Interviewer: The target is a fungal profilin, and the site mixes exposed greasy side chains with charges of both signs. How does a small helical binder cover the first while accommodating the second? These are the starting sequences.

Target: MSWQAYVDSSLVGSGHLDKGAIISVAGDSVWATTPGFTVQPTETKNVVAALAGGDAADKLWTEGIYIAGERFVVFKAEGRSIYGRKGREGIVIVKTTQAILIGHYGDGVQAGNAASTVENLGDYLVKSGY

Starting minibinder, 75 residues: MSEEELDEIISAITARAKKKFPKVSARTLAEILRLLAKEYPPEELEKRLFAIARPRNARAELLERRGGKHGKNNQ

Co-folded model of the target and the binder:
């Protein structure tokens, strides 16, 4: 299955996300994304730094996290995962061995369902070596 | 109040608290604040967070001066 198929089918096709992206774990390459969902290079660098911990992780709680030009207030950041929200929308970020998964959900979606969708794909990829 | 307005209030209070109480992690401040938000209206959140954070910051600062992170820096 191609990386774009994971975005289109496993993430967006779940019905719990309206946009998704998969990037390299180093944050230097976008492997697949929903058309129009443009995660910026500065944003991926910050995601990588925040997932590594330290000052960048602590700053998530005061600065939020930016994805595709939008700011999300972080309400969970532990282990391999960062969850943020902007009103009724939200973002779910999950690190795997080789990738970072980014899912966006819109109004009318429960954050827990969106988070489970991205976390489940993350688990599958890790078991598959990714 | 909308969820977006509350989120922005929490973020702003966390930022001010981190600036005033730098020895307490921003994660800890935000977690305490979200617990307070379950019990108190938004206008009470900052003073209640500060009351909790102030002694924690003072204790962390005191422990650091006695040579915690800095080793044998003083008596």

Designer: It has to fit a target helix carrying D58, W61, T62 and E63, and strands carrying R71, V73, F75, E78 and R85. Initially, the binder's first helix runs past the target's arginines and T62, while its second lies against W61 and F75. All structures and changes in binding here are predictions, not measurements. Each trial mutates the parent, meaning the leading design at that point.

Interviewer: What comes of D7V with A26L, one in each of those helices?

Designer: The predicted effect is strongly negative. In the parent, D7 forms a salt bridge with the target's R85, and A26 sits against the target's D58, hydrogen-bonding through its backbone. Valine cannot supply the charge, and leucine may crowd that close approach. The variant has no reliable docked structure, and either mutation could be responsible.

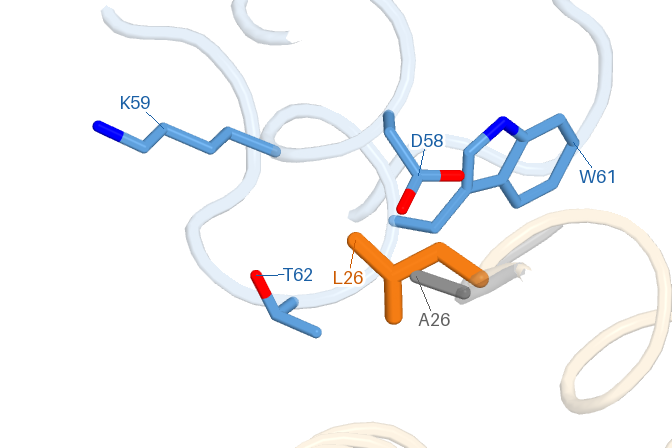
A26L with the variant overlaid on the parent's pose, showing the old side chain in gray, the new in orange, and target D58, K59, W61 and T62 in blue. Dashes in these pictures mark polar contacts in a single prediction; some don't hold up in repeat predictions, and the text doesn't count them.

Interviewer: And R27S, in the second helix?

Designer: It is predicted to diminish binding. R27 lies against the target's W61, pairs with its E78 and makes a backbone hydrogen bond to its D58. The serine variant cannot be placed with confidence. Presumably serine is too short to cover the tryptophan, and it offers the acids no positive charge.

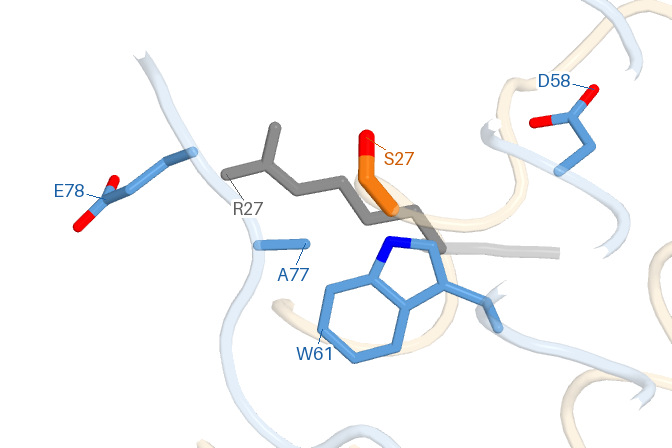
R27S beside target D58, W61, A77 and E78.

Interviewer: How about A15N together with R27W?

Designer: That pair has a large negative predicted effect. The binder's A15 rests on the target's T62, where asparagine adds bulk and polarity, while tryptophan at 27 gives up the charge that pairs with E78. With the binding mode uncertain, I cannot apportion the loss.

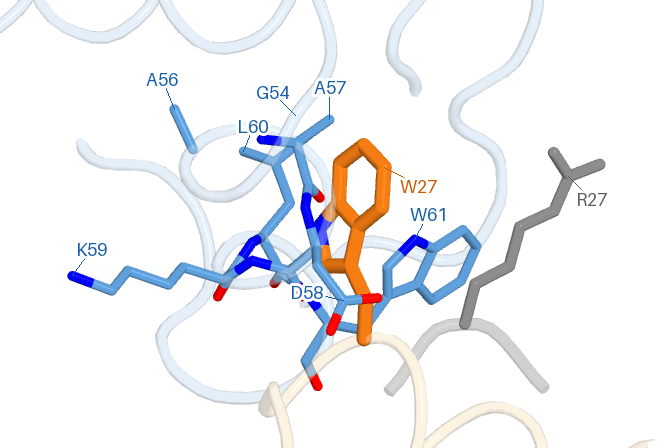
R27W, overlaid on the parent's pose, near target A57, D58, K59 and W61.

Interviewer: What happens with S11A and R34Q?

Designer: Together they are predicted to boost binding, and this becomes the parent. S11 hydrogen-bonds to the target's R71 and T62 backbone, whereas alanine only grazes that area. Q34 keeps the arginine's contact with the target's F75, loses its bond to the V74 backbone, and no longer puts a positive charge near R85. Relieving that repulsion may help, though this trial cannot separate the mutations.

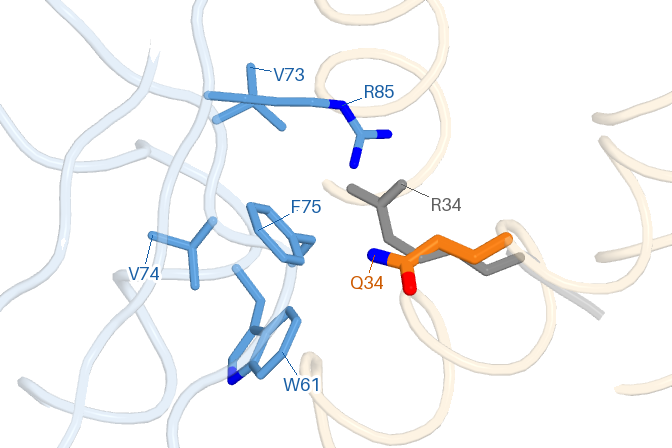
R34Q among target W61, V73, V74, F75 and R85.

Interviewer: What does R27K do?

Designer: The predicted effect is essentially neutral, so the parent stays. Lysine retains the W61 contact and the backbone bond to D58, but loses arginine's links to the target's E78 and A77 backbone. Elsewhere, Q34 gains a bond to the F75 backbone, while the binder's E4 and K18 lose some packing. The E78 salt bridge seems dispensable when a long, positive side chain remains.

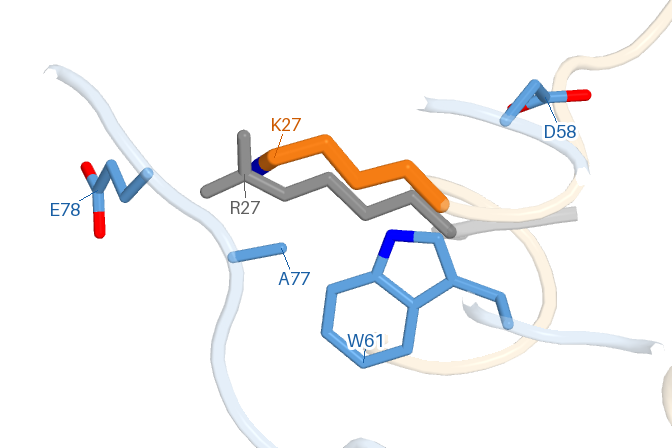
R27K with target D58, W61, A77 and E78.

Interviewer: And K18E combined with R27Q?

Designer: Predicted binding is sharply diminished, and no dependable pose emerges. The binder's K18 normally touches T62 and pairs with D58, so glutamate would set acid against acid. Glutamine at 27 removes another positive charge from the same acidic region. Both are plausible causes.

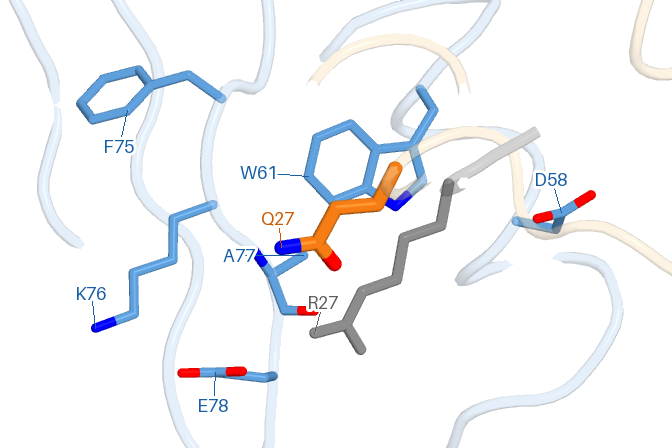
R27Q, overlaid on the parent's pose, near target D58, W61, A77 and E78.

Interviewer: Suppose Q34R restores the original arginine.

Designer: The predicted effect is negative. Glutamine's contact with F75 gives way to an uncertain placement of the binder. Since A11 is still present, this isolates position 34: in this parent, glutamine is preferred, perhaps because it brings no charge toward the target's R85.

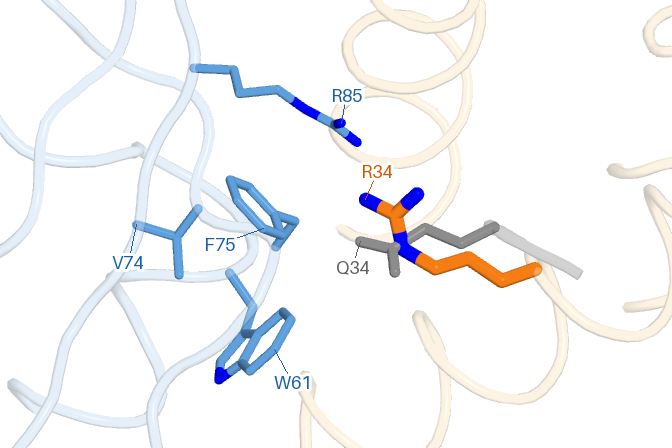
Q34R beside target W61, V74, F75 and R85.

Interviewer: What about E4K with A26G?

Designer: They are predicted to diminish binding greatly, leaving no trustworthy complex to inspect. E4, early in the first helix, touches the target's K86 in this parent, so lysine could be repelled. Glycine removes the methyl group that meets D58 and tends to loosen a helix. Neither is tested alone.

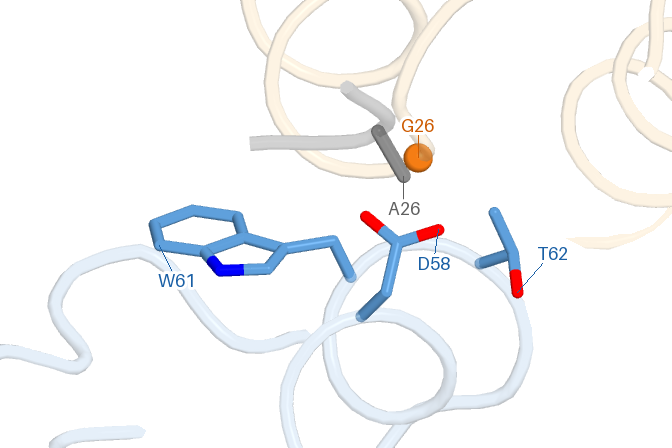
A26G near target D58, W61 and T62.

Interviewer: And E4A by itself?

Designer: Here the predicted effect is positive, and the mutation is kept. Alanine settles against the target's loop at G87, in place of glutamate's contact with K86. The binder's E3 gains a salt bridge to R85, E8 reaches V73, and Q34 bonds to the F75 backbone. Meanwhile D7 loses packing and K18 loses its bridge to D58. A smaller side chain may let the helix reseat, but the exchange is mixed.

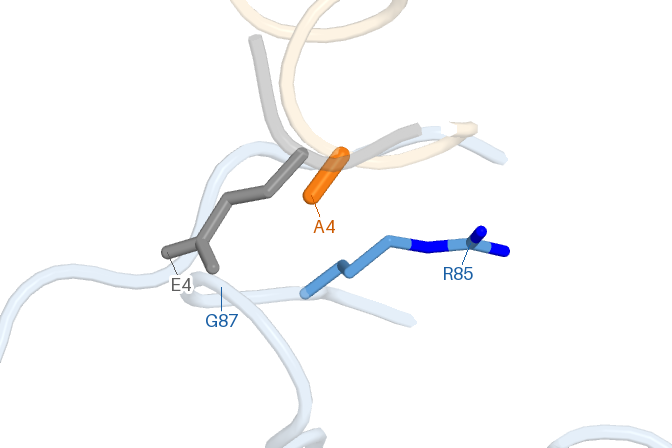
E4A near target R85 and G87, with the old binder overlaid on the new pose.

Interviewer: How does R59E, in the binder's third helix, fare?

Designer: It is predicted to boost binding and joins the parent. Neither residue makes lasting contact with the target, although the binder's K18 regains its salt bridge to D58. An indirect effect on fold or overall charge is possible, but the local contacts do not explain the gain.

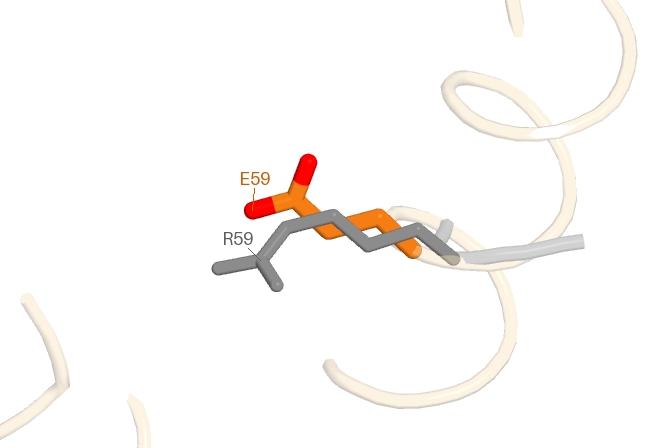
R59E, with no target residue near enough to be drawn.

Interviewer: What of A4S with E8R?

Designer: The predicted effect is heavily negative. In the parent, A4 meets G87, and E8 touches V73 while pairing with the target's R71. Arginine would turn that attraction into repulsion, which makes it the likelier culprit. Still, serine changes at the same time, and the variant's pose is unresolved.

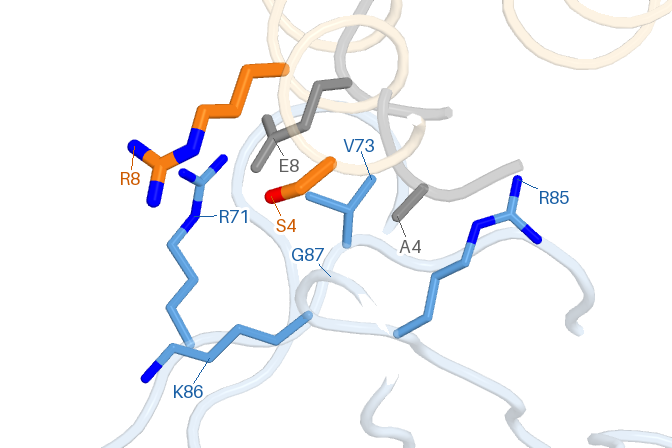
A4S and E8R near target R71, V73, R85, K86 and G87.

Interviewer: What does A11V bring?

Designer: A boost in predicted binding, so valine is carried forward. Alanine only brushes the target's W61 and V73, whereas valine fits against T62 and V73. D7 also recovers its packing against V73 and R85, while the binder's E3 and A4 lose their contacts. The branched, nonpolar side chain probably fills space that alanine leaves open.

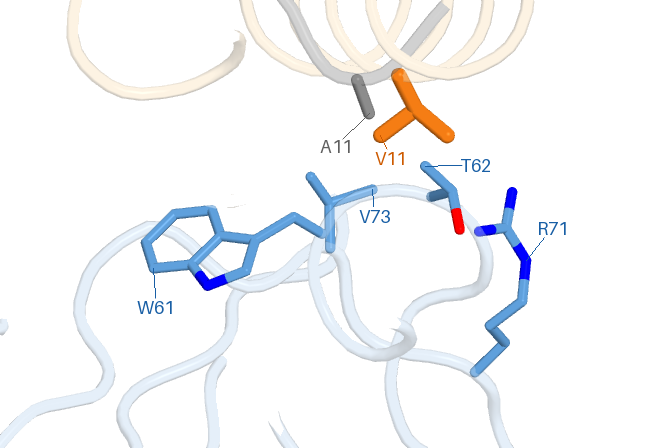
A11V among target W61, T62, R71 and V73.

Interviewer: And Q34M?

Designer: Methionine is predicted to diminish binding. It makes firmer contact with F75 than glutamine, which now just skims that region, and V11 and K18 gain some packing. However, R27 loses its backbone bond to D58. That may outweigh the gains, so added hydrophobic contact is no guarantee.

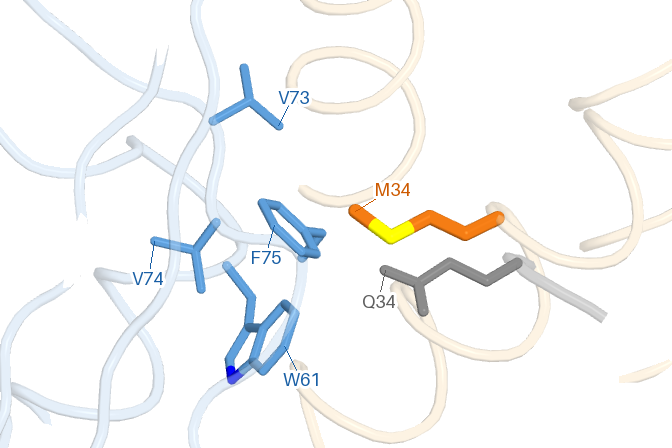
Q34M beside target W61, V73, V74 and F75.

Interviewer: How does E8N turn out?

Designer: Its predicted effect is negative. The salt bridge to the target's R71 becomes a neutral hydrogen bond. The binder picks up contacts with G87 and E63, but V11 slips off T62, and both K18 and A26 lose their polar links to D58. I infer that the charge pair helps hold the whole binder in register.

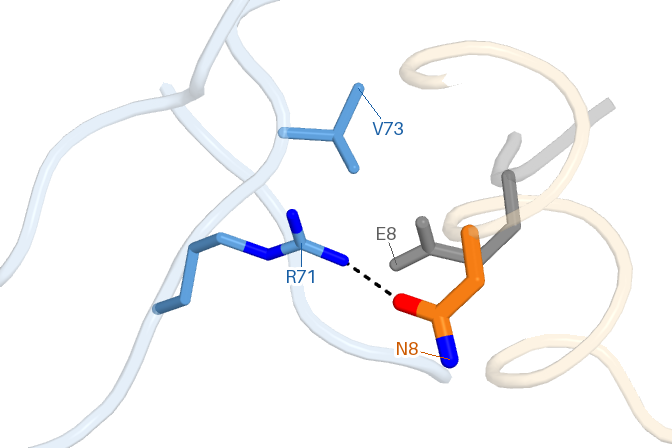
E8N with target R71 and V73.

Interviewer: What happens with R27N?

Designer: Predicted binding is much diminished. Arginine's contacts with W61, D58 and E78 have no credible counterpart, because the variant does not dock convincingly. Like serine, asparagine is short and uncharged, which supports the idea that this position needs reach and positive charge.

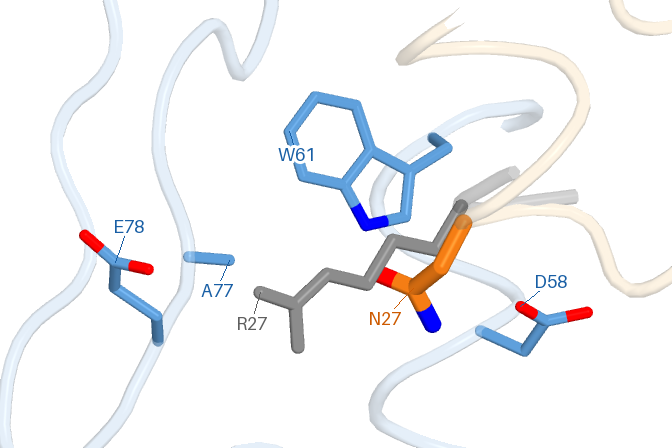
R27N, overlaid on the parent's pose, near target D58, W61, A77 and E78.

Interviewer: And R27K together with Q34R?

Designer: The combination is predicted to boost binding and becomes the parent. K27 stays against W61 but gives up the links to D58 and E78. R34 lies on F75, despite the nearby charge of R85. Elsewhere, V11 gains contact with E63, K18 with T62, and A26 with W61. Separately, in an earlier parent, R27K is neutral and Q34R unfavorable. Either they cooperate or the intervening mutations alter the fit, so repulsion from R85 cannot be the whole story at 34.

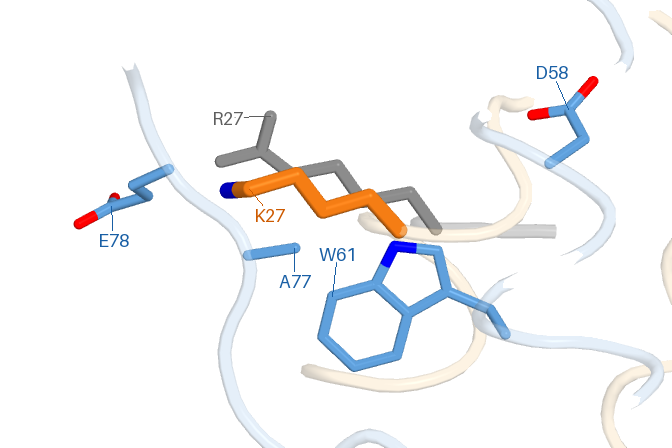
R27K beside target D58, W61, A77 and E78.

Interviewer: What about D7E?

Designer: It has a large negative predicted effect. Glutamate still touches V73 and R85, but trades the R85 salt bridge for a hydrogen bond to the target's G87 backbone, and V11 loses contact with E63. The extra methylene apparently carries the same charge to a less useful place.

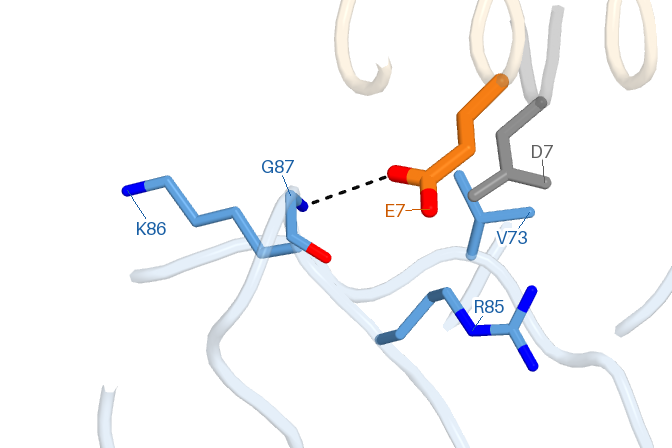
D7E near target V73, R85, K86 and G87.

Interviewer: Which design comes out ahead overall?

Designer: The parent from the R27K and Q34R trial. Relative to the start it carries E4A, S11V, R27K and R59E, with arginine back at 34. Its predicted binding is far better, and its interface is modelled with confidence.

Final minibinder: MSEAELDEIIVAITARAKKKFPKVSAKTLAEILRLLAKEYPPEELEKRLFAIARPRNAEAELLERRGGKHGKNNQ

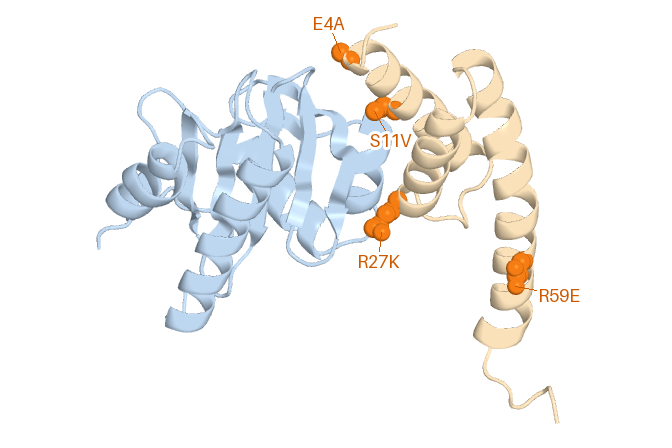
The whole final complex, with the target in pale blue, the binder in pale orange, and side chains that differ from the start as orange spheres.

Interviewer: So what does this target want from a binder?

Designer: The predictions favor a nonpolar center with carefully placed charges around it. On the first helix, that means aspartate at 7 for the target's R85, glutamate at 8 for R71, valine at 11 against T62 and V73, and lysine at 18 for D58. The target's W61 is covered by the binder's T14, A26, A30 and a long, positive side chain at 27, while A15 meets T62. Position 34 covers F75, with glutamine or arginine preferred according to context. Alanine at 4 and glutamate at 59 also help, for less clear reasons.

They disfavor lengthening the acid at 7, neutralizing 8, short neutral residues at 27, and methionine at 34. Charge reversals at 4, 8 and 18 and substitutions at 15 and 26 also look risky, although that evidence comes only from paired mutations.